# Tuning a helical minibinder against a DUF1638 protein

The target, a DUF1638 domain-containing protein from Bacillota: MVFVACAILAEEIKCAMKELGIQDEVIFIDPALHIDDKLLEAALIEKLNEAQSRNDKIGLLIGTSCHPKMMEIAKKYEAKIAPKANCTDLLLGDKMKELDSECNSFYVSCGWLENWRNIFVDGLKWDACDARQNFGSYERVVFVDTGIGEVSDEDQFDFFEYTQVPIEPYETSLDHFKAQIMSLYKK

The starting binder: SNEREREMLERLLRRLLKAMREQVEEFLRRIKAGGDPERAFKHFESLMKFLARIARRFIRKLAKL

The site centres on a target helix, where F157 and F160 lie among acidic D153, E154, D158 and E161. Beside it run a loop carrying Q164 and P166 and a strand from I167 to P169. The binder meets this surface with two helices. It has 65 residues, so every residue numbered above 100 belongs to the target.

All structures and effects described here are computed predictions, plausible but untested by experiment. Each candidate mutates the best design so far, called the template, and is compared with it.

## 1. What does L47H do beside the target's loop?

L47, on the binder's second helix, rests against F160 and P166. Histidine here is expected to help greatly, and this candidate becomes the template. H47 keeps both contacts and adds a hydrogen bond to the backbone of Q164. Its ring probably suits a spot where nonpolar surface borders an exposed polar backbone.

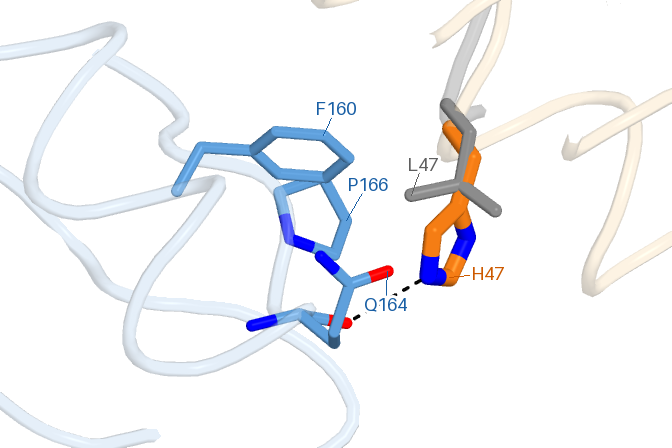
L47H is shown with the old side chain in gray, the new one in orange, and target F160, Q164 and P166 in blue. These views use one predicted model apiece and draw its polar contacts as dashes; the text follows the consensus of the predictions, so the two can differ.

## 2. How does Q23F fare?

Q23, on the first helix, only grazes F160 and Q164. The mutation is expected to hurt badly and is dropped. F23 finds no lasting contact with the target, so the cost may come from stranding a large nonpolar ring where a polar group sat comfortably.

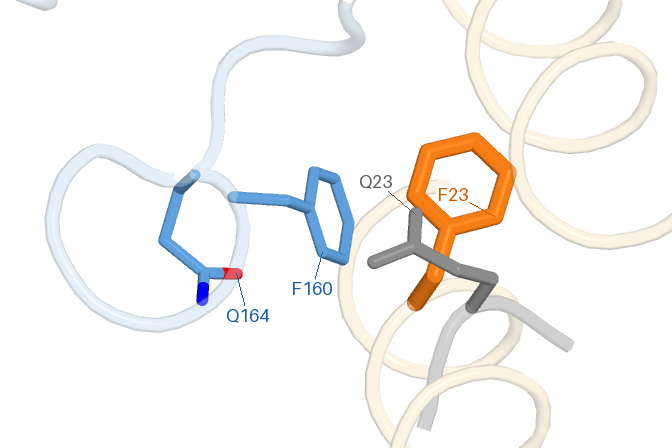
Q23F is shown near target F160 and Q164.

## 3. What comes of L16V/S46R?

L16 lies against F157, while S46 just brushes P166. Together the mutations are expected to help, and both enter the template. V16 still touches F157, R46 forms a salt bridge with E168 despite the like charge of nearby R140, and binder F50 gains contact with F157. The salt bridge is a plausible reason, but neither mutation is tested alone.

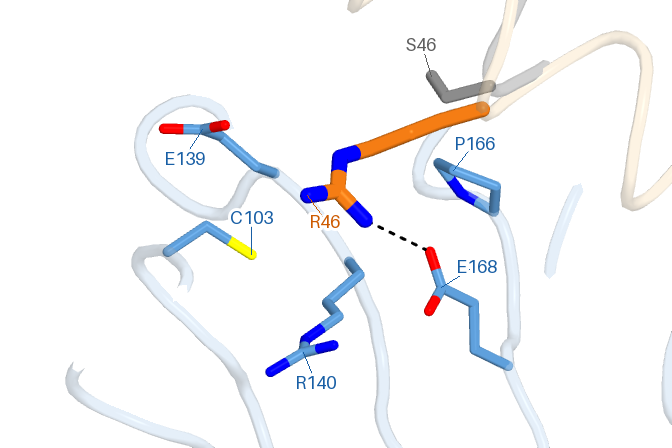
S46R is shown with target residues including R140, P166 and E168.

## 4. What happens with F50L?

F50, on the second helix, spans F157, F160, P166 and I167. Leucine is expected to hurt a great deal, so F50 stays. L50 holds F160 and P166 but loses the others, although binder I54 now meets F157. The smaller side chain seems unable to bridge the target's helix and strand.

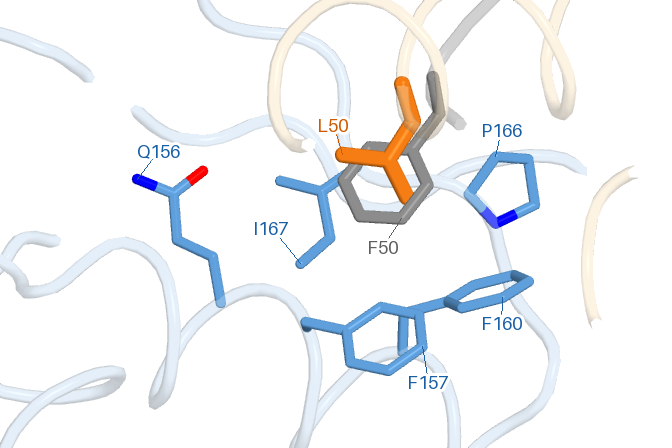
F50L is shown among target Q156, F157, F160, P166 and I167.

## 5. Does R53M change the picture?

R53 hydrogen bonds to Q156 and the backbone of I167, and leans on P169. Little difference is expected from methionine, and the template stands. M53 keeps only the P169 contact, while binder I54 picks up D153. The lost hydrogen bonds may be worth little on balance, since water can satisfy the same groups.

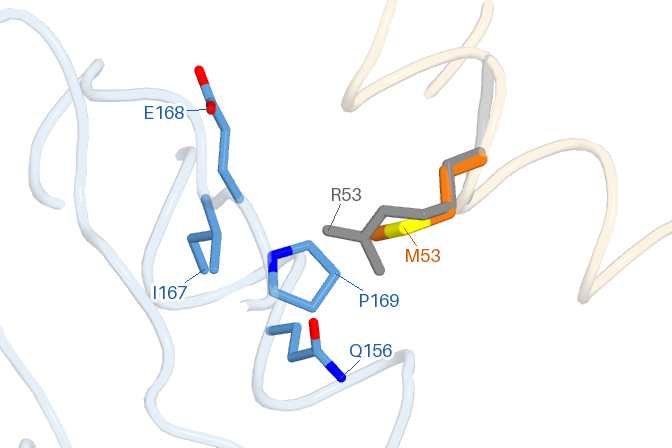
R53M is shown beside target Q156, I167, E168 and P169.

## 6. What is the effect of F50I?

The template's F50 ring touches F157, F160, P166 and I167. This mutation is expected to hurt severely and is set aside. The candidate has no reliably predicted binding arrangement, so its contacts cannot be read. With both leucine and isoleucine falling short, the position appears to need a broad ring as well as nonpolar character.

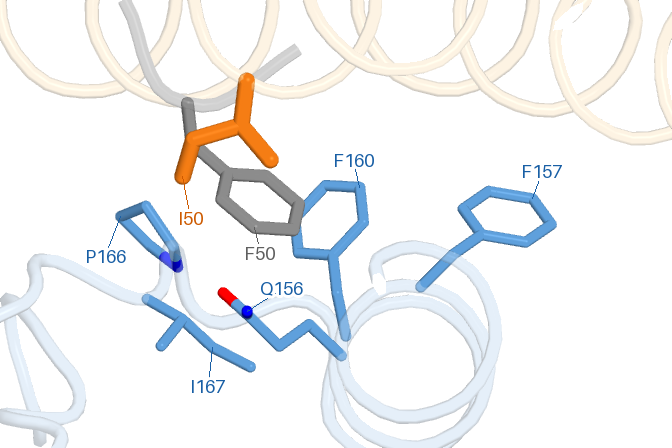
F50I is shown with target Q156, F157, F160, P166 and I167.

## 7. How does A19V/I54Y compare?

A19 sits against F157, and I54 lightly brushes D153, Q156 and F157. The pair is expected to hurt considerably, and neither is kept. V19 touches F157 and F160. Y54 meets D153 and hydrogen bonds to Q156, while binder R53 loses its own bond to Q156. Two enlarged side chains may crowd the interface, but the contacts do not show which is responsible.

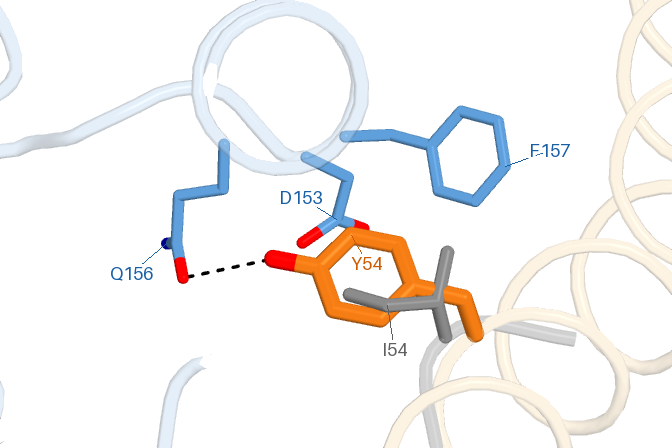
I54Y is shown next to target D153, Q156 and F157.

## 8. What does R4E/R53M bring?

R4 has no stable contact with the target, whereas R53 reaches Q156, the I167 backbone and P169. The combination is expected to be roughly neutral and is not adopted. E4 also stays off the target, and M53 again touches only P169. Since R53M alone changes little, the charge at position 4 seems unimportant.

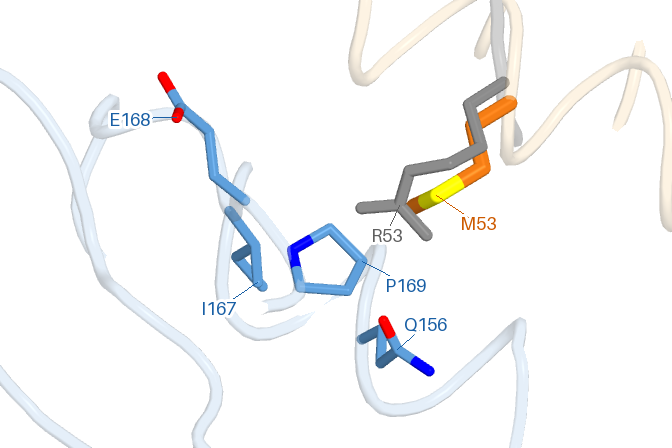
R53M is shown with target Q156, I167, E168 and P169.

## 9. How does the interface respond to A19R?

The methyl group of A19 contacts F157. Arginine is expected neither to help nor to hurt, so alanine remains. R19 lies along F157 and F160 and forms a salt bridge with E161. Elsewhere in the binder, K61 pairs with E154 and I54 gains F157, but L51 loses F157. These gains and losses may cancel.

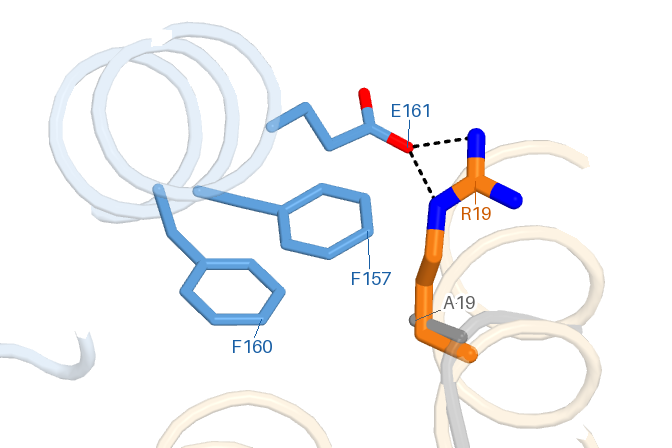
A19R is shown beside target F157, F160 and E161.

## 10. What follows from L12H?

L12, on the first helix, rests on E154. No real change is expected, and the template keeps leucine. H12 maintains the contact and adds a hydrogen bond to E154, which perhaps only repays the cost of drawing polar groups out of water.

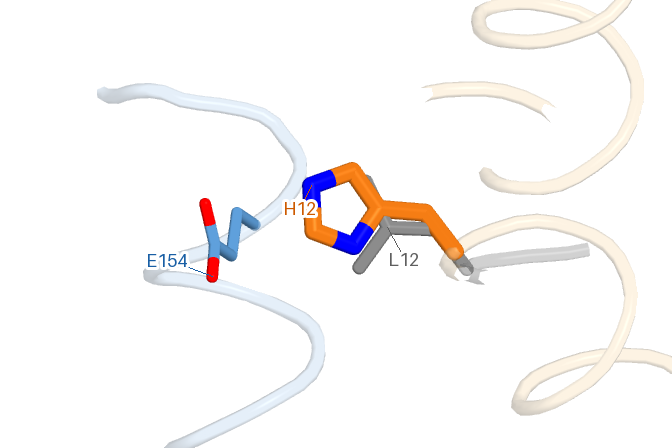
L12H is shown against target E154.

## 11. What about L12Y?

E154 is the only target partner of L12. Tyrosine is expected to help, and it is carried forward. Y12 stretches across E154, F157 and D158 and hydrogen bonds to D158. A long ring with a polar tip probably suits this patch, where an aromatic residue adjoins acidic ones.

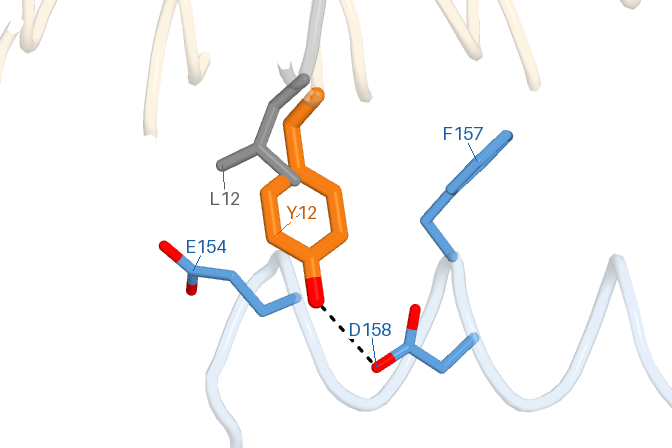
L12Y is shown with target E154, F157 and D158.

## 12. What does F58V do?

F58, late in the second helix, covers D153 and E154. Valine is expected to hurt markedly and is rejected. V58 makes no persistent target contact, probably because it is too short. New contacts from binder Y12 to the E154 backbone, F50 to Q156 and I54 to D153 apparently fail to compensate.

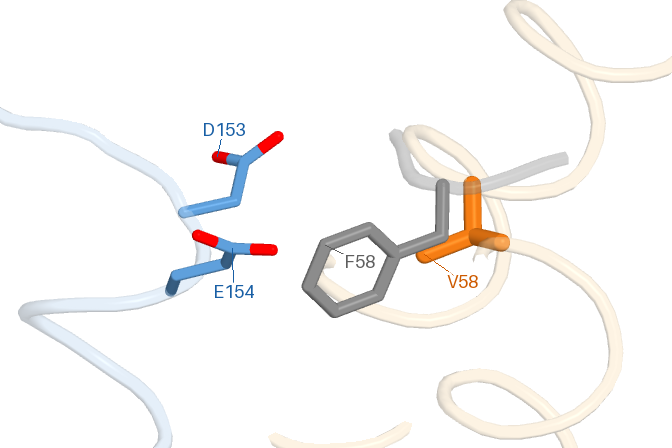
F58V is shown near target D153 and E154.

## 13. How does R57K compare?

R57 lies against D153 and forms a salt bridge with it. Lysine is expected to perform about equally, leaving the template unchanged. K57 preserves both interactions, and binder I54 gains contact with F157. Either long, positive side chain seems able to serve this aspartate.

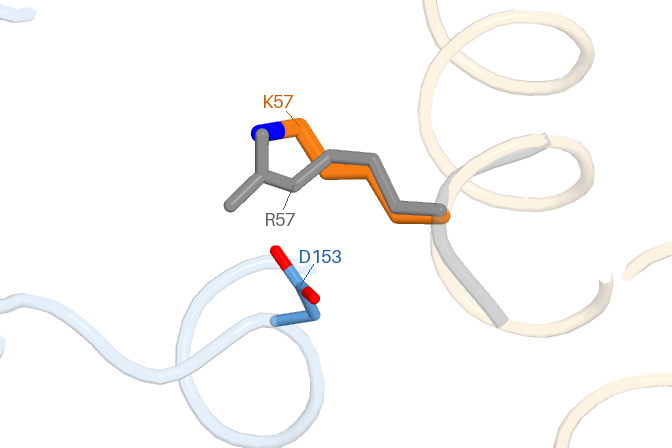
R57K is shown beside target D153.

## 14. What happens with M8K/Y12R?

M8 scarcely reaches E154, while Y12 covers E154, F157 and D158 and hydrogen bonds to the last. This candidate is expected to hurt and goes no further. K8 has no settled target contact, and R12 forms a salt bridge with E154 but gives up F157 and D158. Losing the tyrosine contacts is a likely cause, though M8K may contribute.

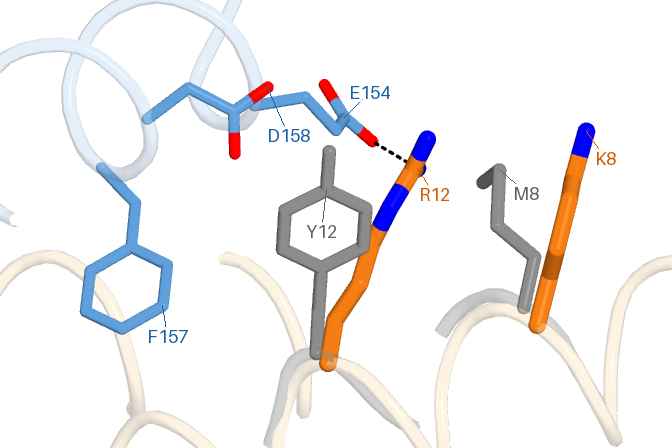
M8K/Y12R is shown with target E154, F157 and D158.

## 15. What is the effect of Y12F?

Y12 touches E154, F157 and D158, offering its hydroxyl to D158. Removing that hydroxyl is expected to hurt, so tyrosine stays. F12 still meets E154 and F157 but loses D158 entirely, which suggests that the hydrogen bond is part of tyrosine's advantage.

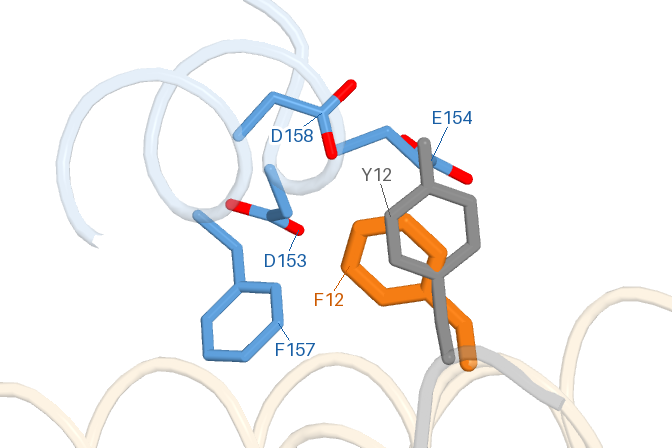
Y12F is shown among target D153, E154, F157 and D158.

## 16. How does I54F fare?

In the current template, I54 rests against Q156. Phenylalanine is expected to leave things much as they are and is not taken up. F54 touches D153 and Q156, but binder A19 loses F157 and R53 loses its bond to Q156. The ring appears to trade one set of contacts for another.

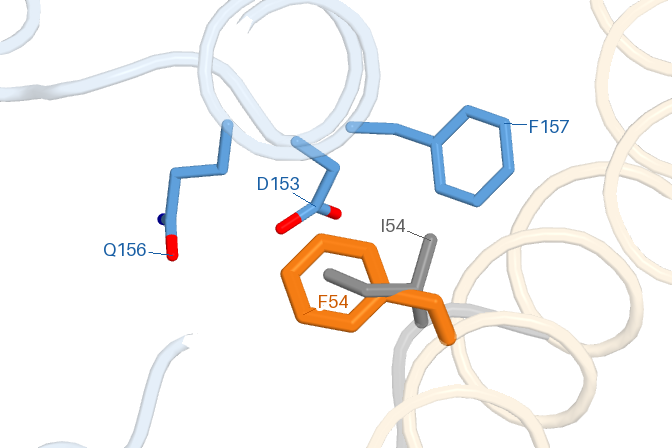
I54F is shown next to target D153, Q156 and F157.

## 17. What comes of I54R?

I54 again starts in contact with Q156. The expected result is about even, and isoleucine is retained. R54 touches Q156 and forms a salt bridge with D153, and binder F50 gains Q156. Neighbouring R53, however, loses its hydrogen bonds to Q156 and the I167 backbone. The added charge may offer little because binder R57 and K61 already pair with D153.

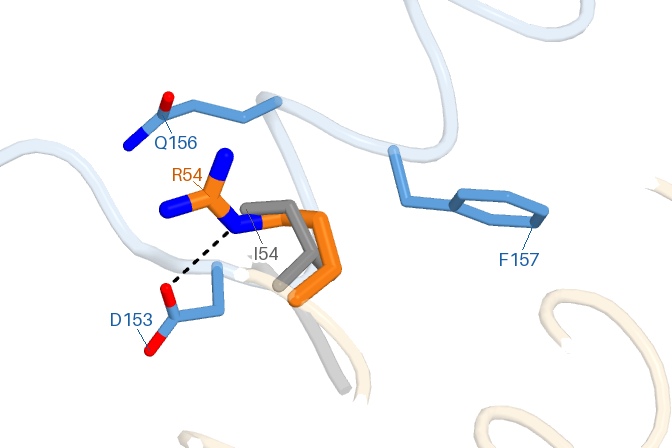
I54R is shown with target D153, Q156 and F157.

## The resulting design and what the target asks of a binder

The best design overall carries L12Y/L16V/S46R/L47H, a combination expected to help greatly relative to the start.

Its sequence: SNEREREMLERYLRRVLKAMREQVEEFLRRIKAGGDPERAFKHFERHMKFLARIARRFIRKLAKL

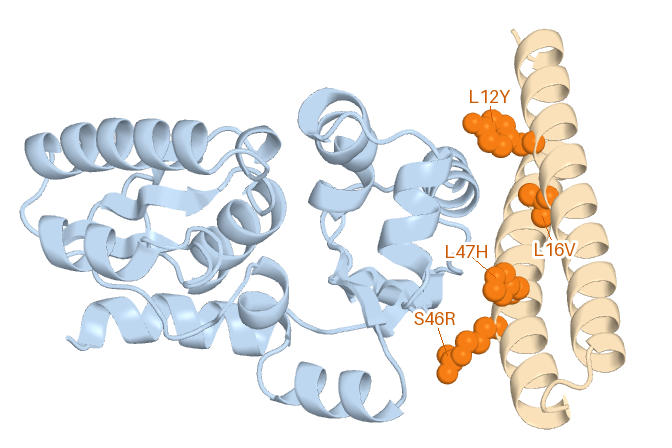
The whole final complex is shown with the target in pale blue, the binder in pale orange, and side chains that differ from the start as orange spheres.

The predictions favor rings at four binder positions. Phenylalanine at 50 spans the nonpolar patch of F157, F160, P166 and I167, and phenylalanine at 58 covers D153 and E154. At the edges of the patch, the favored rings also hydrogen bond: histidine at 47 to the Q164 backbone, and tyrosine at 12 to D158. Binder V16, A19 and L51 complete the packing around F157.

Positive side chains meet the surrounding acids in the model, with R15 at D158 and E161, R46 at E168, and R57 and K61 at D153. Lysine serves equally at 57, and positions 19, 53 and 54 tolerate the single mutations tried, though extra salt bridges from 19 or 54 bring no clear gain.

The predictions argue against smaller aliphatic residues at 50 or 58, phenylalanine at 23, removing the tyrosine hydroxyl at 12, and combining valine at 19 with tyrosine at 54.